Side-chain changes in a minibinder against TsaE

The target is the tRNA threonylcarbamoyladenosine biosynthesis protein TsaE from Halanaerobium.

Target sequence: MTREELKFISSSAEQSIEFAKKIAAYLDPPSLILLKGELGSGKTLMAQGIASALGYEDEVTSPTFNLVQEYRAAQEIIHMDLYRLDKSEELIEIGFEDYLNRDAVILIEWPEIALSLIPADFIFIEIIKKTNDKREIIISGEGKKAERLVERLFKNVNSRD

Starting binder sequence: MSKETRRVQGEVALKLGRKGYSRLAIKFFRLMRAKKKEVFERLKKEVLEEVRNASDPEYIKLPNEKVFTKEEVEELLEEVEWLAEQVEKEL

Co-folded model of the target and the binder:
């Protein structure tokens, strides 16, 4: 039986980064990762951990104002933050579908406005603040490839049902 | 999928996301992509029920979820019903 979700409790930025690196180890590019959480929940920290594991050595910051940032490493990484968009037409104006056609790992913060345009196979990560440093990180997969990733991650992470 | 249908889907998803209903937004998106009638009917019922309850604070499931006004719920219900009709035509 396939689990739909993996829940991980992170007690520090370091634990969140290490969990992001574990996720990256199972990616099979091209990959689509949707990141959701309140401001300050750790979405960009997750993006940093994934990018670092894929060989990007510089600081990752959220592209909230410029919408899209491309990171050049052995694996191309495209980092988007759609928080400021109010209309799906704006996605067309920035060439969103052209980015989806790249052989890349694509990280999308605040993804809901784009859901009608993305493929049916994606990883979804939701980050919920619990206390000061604690986060509940919930990962699920939509589509066969993403579901397989979550299943493999679950088997290799020391967590409980 | 028509240009209008895609636009309305994006508006519904954005409304849900802005209020912290990311899980409902994904369930709604599964509804929009449903291929089997039994899956479509189940998802339609679930999505409409959750939207109907979104103006009631008692139904908040996650700390980041915010209530909709009754007027916002009525508008969402109309949009989801119309979108579900578009999907049903393709089954």
């Amino acid at each position: 039986m396939t689990r739909e979700e993996l829940k991980f409790i992170s007690s520090s930025a370091e634990q969140s980064i290490e969990f992001a690196k574990k996720i990256a180890a199972y990616l099979d590019p091209p990959s689509l990762i949707l990141l959701k959480g309140e401001l300050g929940s750790g979405k960009t920290l997750m993006a940093q951990g994934i990018a670092s594991a894929l060989g990007y050595e510089d600081e990752v910051t959220s592209p909230t104002f410029n919408l899209v940032q491309e990171y050049r490493a052995a694996q191309e990484i495209i980092h988007m933050d759609l928080y400021r968009l109010d209309k799906s037409e704006e996605l067309i104006e920035i060439g969103f579908e052209d980015y989806l056609n790249r052989d890349a790992v694509i990280l999308i913060e605040w993804p809901e406005i784009a859901l009608s345009l993305i493929p049916a196979d994606f990883i979804f990560i939701e980050i919920i603040k619990k206390t000061n440093d604690k986060r509940e990180i919930i990962i699920s997969g939509e589509g066969k490839k993403a579901e397989r990733l979550v299943e493999r991650l679950f088997k290799n992470v020391n967590s409980r049902d | 999928m028509s240009k209008e249908t895609r636009r309305v889907q994006g508006e519904v998803a954005l409304k849900l996301g802005r209020k912290g209903y990311s899980r409902l937004a994904i369930k709604f998106f599964r509804l929009m992509r449903a291929k089997k009638k039994e899956v479509f009917e189940r998802l339609k019922k679930e999505v409409l029920e959750e939207v109907r309850n979104a103006s009631d604070p008692e139904y908040i499931k996650l700390p980041n979820e915010k209530v909709f006004t009754k007027e916002e719920v009525e508008e969402l219900l109309e949009e989801v019903e119309w979108l579900a009709e578009q999907v049903e035509k393709e089954l």

All structures and binding effects here come from a computational model that evaluates predicted interfaces; none is measured.

Step 1. The starting binder receives R to W at position 18 and S to K at position 22, and the predicted effect is strongly negative. Originally, R18 forms a salt bridge with target D86 and hydrogen bonds to the nearby backbone, while S22 hydrogen bonds to target E112 and rests against F124. The variant has no reliable placement on the target. Lost charge pairing at 18 or crowding at 22 could be responsible. The start remains the running best.

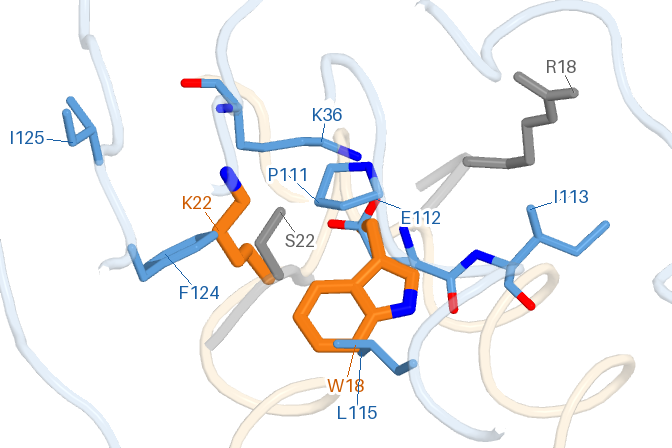
R to W at 18 and S to K at 22, overlaid on the earlier pose near target K36, E112 and F124, with old side chains gray, new ones orange and target residues blue. In every panel, a dashed line is a polar contact in that particular model; some don't hold up in repeat predictions, and the text doesn't count them.

Step 2. Changing R to T at position 23 is expected to reduce affinity sharply. From the binder's second helix, R23 pairs with two target glutamates, E5 and E126. Threonine is short and neutral, so it probably cannot replace either salt bridge, and no convincing complex emerges. R23 stays.

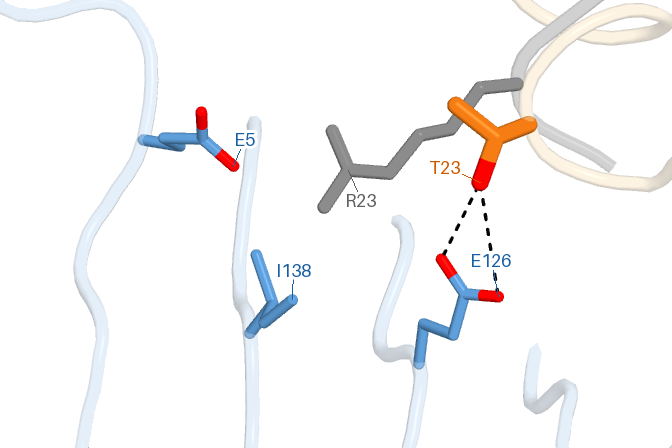
R to T at 23, with target E5, E126 and I138.

Step 3. R to K at position 6 and A to K at position 13 together have a large negative predicted effect. Both lie in the first helix, where R6 touches target L117 and hydrogen bonds to the backbone of S116, and A13 sits against target E112. The variant's binding mode is uncertain, and this step cannot separate the two changes. Neither is kept.

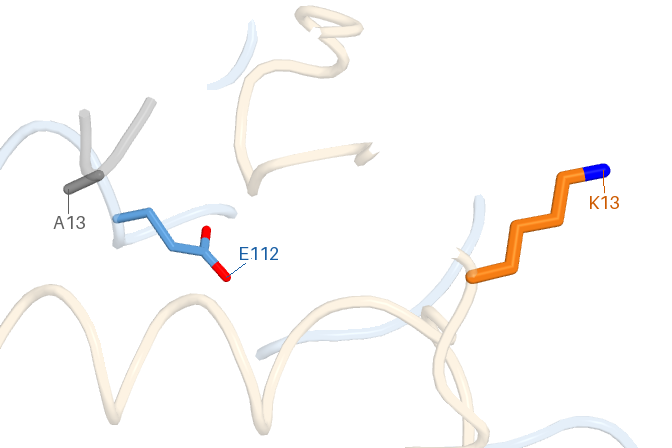
A to K at 13, overlaid on the earlier pose beside target E112.

Step 4. With I to F at position 26, affinity is expected to fall steeply. I26, in the second helix, lies against target strand residues F124 and E142. Phenylalanine is also hydrophobic, yet the model cannot settle on a complex, which suggests that the ring is too large or the wrong shape. The running best keeps isoleucine.

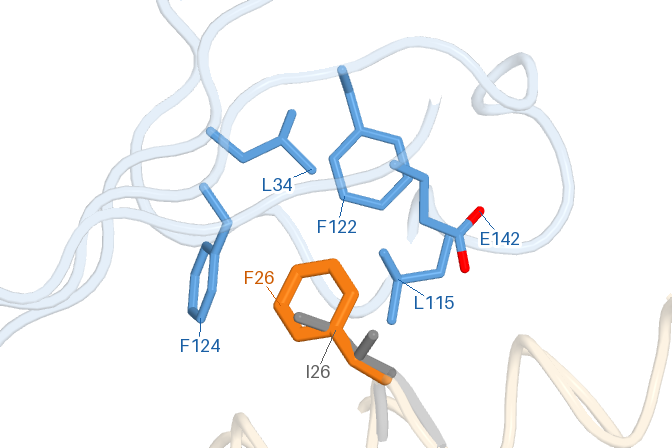
I to F at 26, among target L115, F122, F124 and E142.

Step 5. A to K at position 13, now made alone, has a strongly negative predicted effect and is dropped. Lysine might seem a natural partner for target E112, but the binder no longer docks convincingly. The space that holds alanine's methyl group is probably too tight for a long side chain. This change would suffice to account for step 3, leaving the effect of lysine at position 6 unknown.

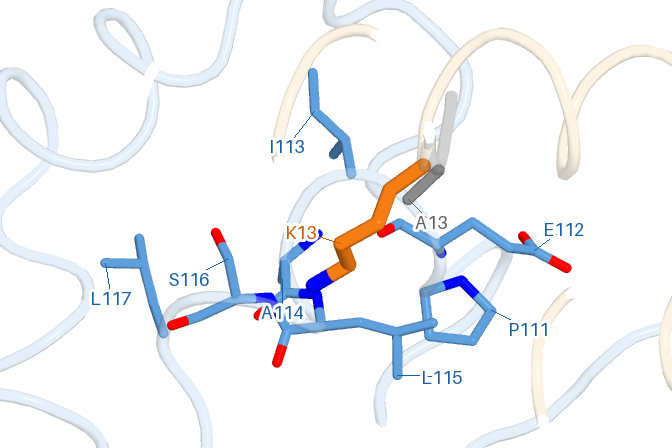
A to K at 13, overlaid on the earlier pose along target P111 through L117.

Step 6. Combining A to Y at position 25 with R to N at position 30 is expected to reduce affinity greatly. In the second helix, A25 only grazes target E112 and L115, and R30 forms a salt bridge with target E142. Tyrosine may not fit, and asparagine lacks the charge, but without a trustworthy structure the cause stays open. Both changes are discarded.

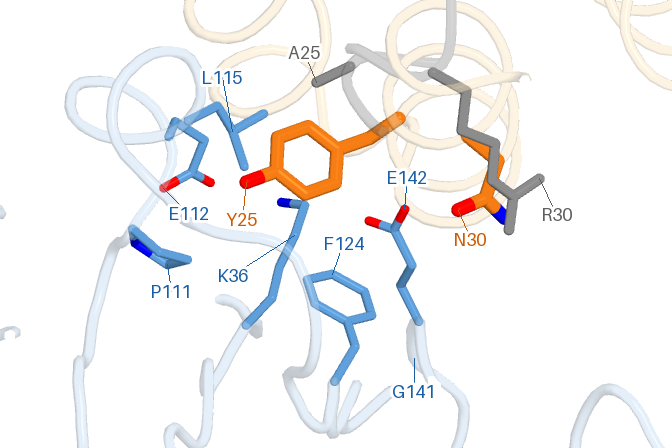
A to Y at 25 and R to N at 30, with target E112, L115 and E142.

Step 7. For R to N at position 23 with P to V at position 63, the predicted effect is strongly negative. The changes remove the arginine bridging target E5 and E126 and a loop proline resting on target I128, and no dependable pose results. Given step 2, losing R23 is a plausible cause, although valine may contribute. The running best is unchanged.

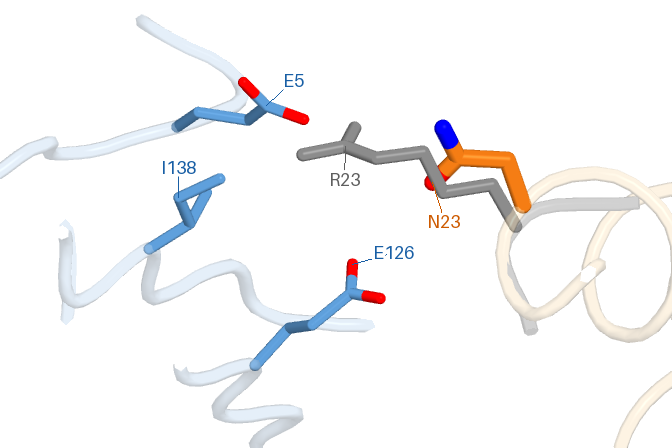
R to N at 23, overlaid on the earlier pose near target E5, E126 and I138.

Step 8. Changing F to S at position 29 is expected to enhance affinity. F29, in the second helix, lies against target L115 and S116, whereas serine only brushes L115. Binder I26 also loses its contact with target E142. These losses do not explain the gain, though a smaller residue may let the helix seat more comfortably. The variant becomes the running best.

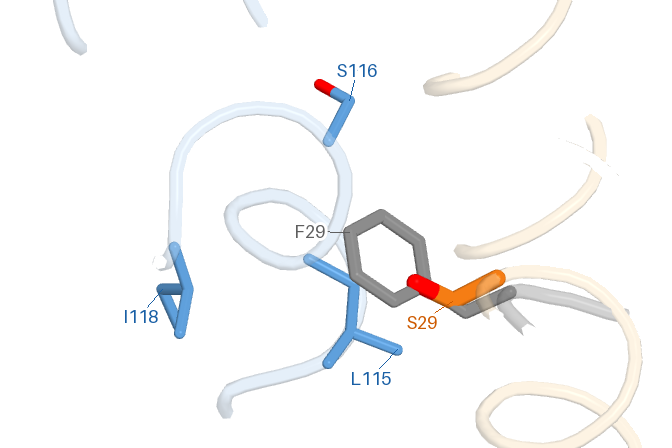
F to S at 29, with target L115, S116 and I118.

Step 9. R to E at position 23 has a large negative predicted effect. In the running best, R23 touches target I138 as well as pairing with E5 and E126. Glutamate would bring a negative charge toward those two acids, and repulsion may be why the model finds no clear placement. The change is rejected, like the neutral replacements before it.

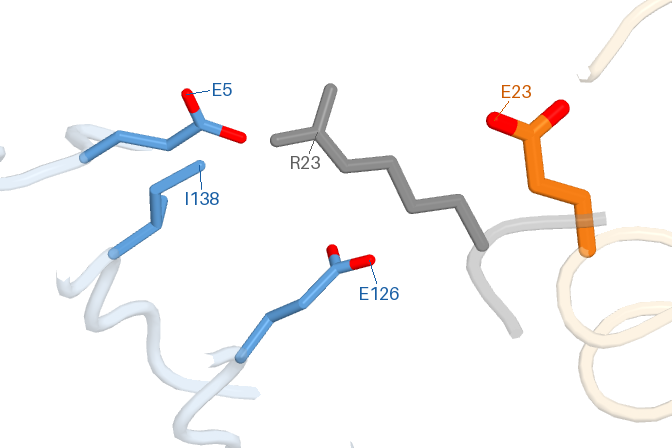
R to E at 23, with target E5, E126 and I138.

Step 10. The predicted effect of S to A at position 22 is negative. In the running best, the serine hydrogen bonds to target K36 and E112 and touches F124. Alanine still fits against K36 and F124 but makes neither bond, suggesting that the hydroxyl adds something beyond small size. Serine is retained.

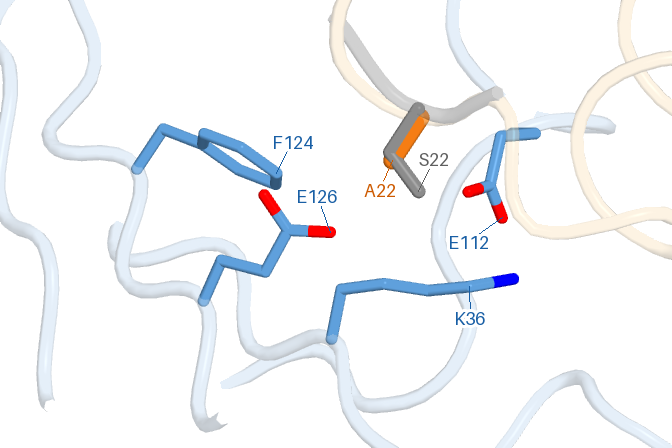
S to A at 22, with target K36, E112 and F124.

Step 11. L to G at position 14 leaves predicted affinity about the same. Leucine in the first helix contacts target D86 and I113, while glycine scarcely reaches target E112 and I113. The leucine's packing therefore appears dispensable, but removing it brings no clear gain, and the running best keeps L14.

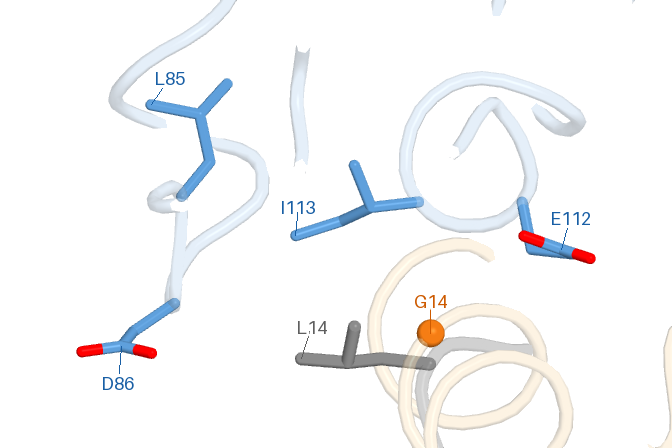
L to G at 14, with target D86, E112 and I113.

Step 12. Together, R to L at position 7 and R to F at position 30 are expected to reduce affinity substantially. Position 7 loses its contact with target E89. F30 lies against target A120, F122 and E142 but cannot form arginine's salt bridge to E142. Binder A13 and R33 also lose their packing against target E112 and A120, respectively. The new hydrophobic contact may be a poor trade for a charge pair, though neither change is tested alone. Both are dropped.

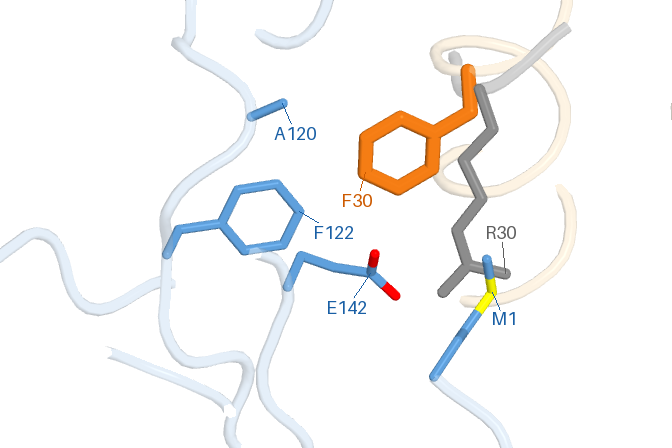
R to F at 30, with target A120, F122 and E142.

Step 13. L to A at position 83 has a positive predicted effect. Neither residue makes a steady target contact from this site in the fourth helix, and binder R18 loses its hydrogen bond to the backbone of target Y83. The contacts offer no explanation; an indirect effect on the binder's own helix packing is possible. A83 joins S29 in the running best.

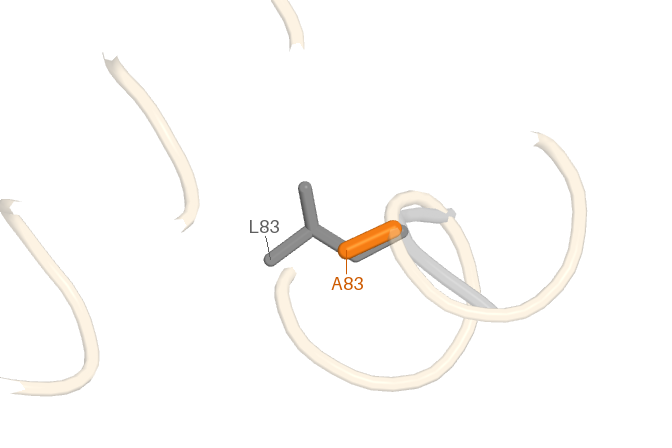
L to A at 83, with no target residue close enough to be drawn.

Step 14. Q to H at position 9 and A to S at position 13 are jointly expected to enhance affinity. Histidine rests on target S116, as glutamine does. Serine keeps the contact with target E112 and adds L115, while binder R6 regains contact with target L117. The first helix may fit this stretch more snugly, but neither change can take the credit alone. Both enter the running best.

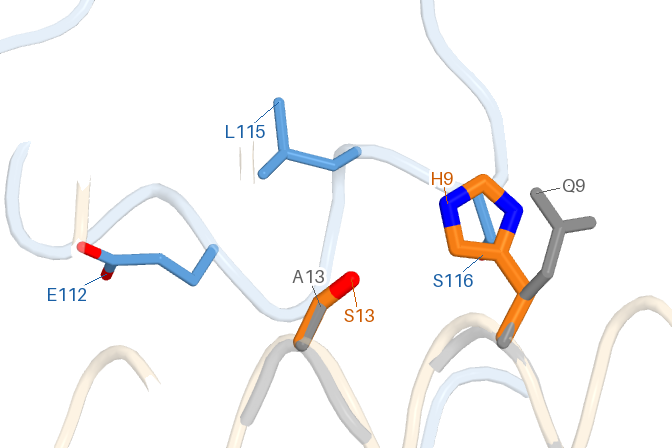
Q to H at 9 and A to S at 13, with target E112, L115 and S116.

Step 15. With I to V at position 26 and R to K at position 33, the predicted effect is strongly negative. I26 now spans target L115, F122 and F124; the shorter valine keeps only F124 of these and touches E142. R33 contacts target A120 and forms a salt bridge with E142, whereas lysine hydrogen bonds to the backbone of target I118. Both changes are chemically conservative, yet either the thinner hydrophobic packing or the lost salt bridge could be costly. Neither is carried forward.

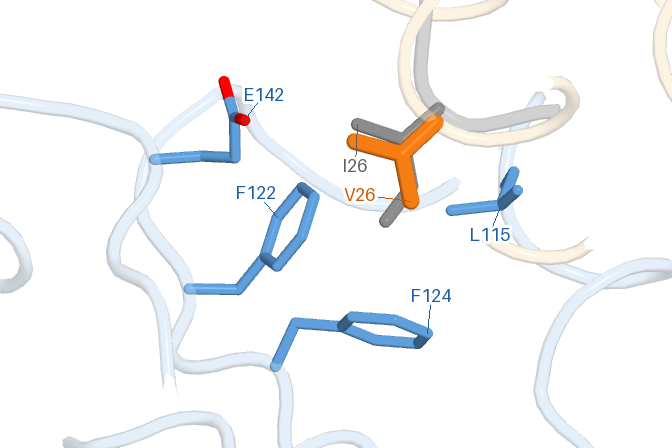
I to V at 26, with target L115, F122, F124 and E142.

Step 16. Changing G to Y at position 17 is expected to reduce affinity sharply. The backbone of G17, in the first helix, hydrogen bonds to target K36. Having no side chain probably permits a close approach that tyrosine obstructs, and the variant cannot be placed with confidence. Glycine stays.

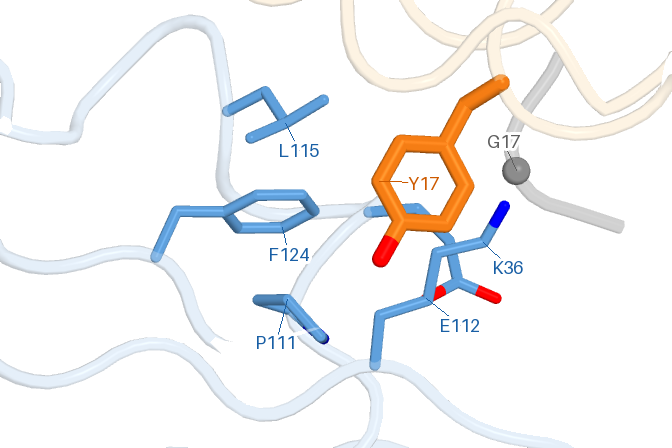
G to Y at 17, with target K36, E112, L115 and F124.

The best design overall comes from step 14 and carries H9, S13, S29 and A83. Its interface is modelled with confidence, and its changes together are expected to enhance affinity greatly over the start.

Final binder sequence: MSKETRRVHGEVSLKLGRKGYSRLAIKFSRLMRAKKKEVFERLKKEVLEEVRNASDPEYIKLPNEKVFTKEEVEELLEEVEWAAEQVEKEL

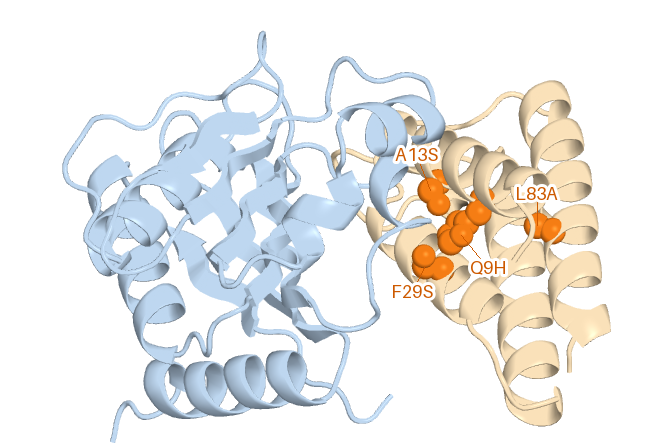
The final complex, with the target pale blue, the binder pale orange and the side chains that differ from the start as orange spheres.

Against TsaE, the predictions favor a binder that covers a hydrophobic patch and meets the surrounding acids with arginines. Isoleucine at binder position 26 suits target L115, F122 and F124. Binder R23, facing target E5 and E126, has the clearest support among the arginines. Binder R18, facing target D86, and binder R30 and R33, facing target E142, also look worth keeping, though their evidence comes from paired changes.

Near target K36, E112 and L115, the predictions favor small binder residues: serine or alanine at 13, glycine at 17, a hydrogen-bonding serine at 22, and serine over phenylalanine at 29. They disfavor long or aromatic replacements at 13, 17 and 26, and any loss or reversal of the positive charge at 23.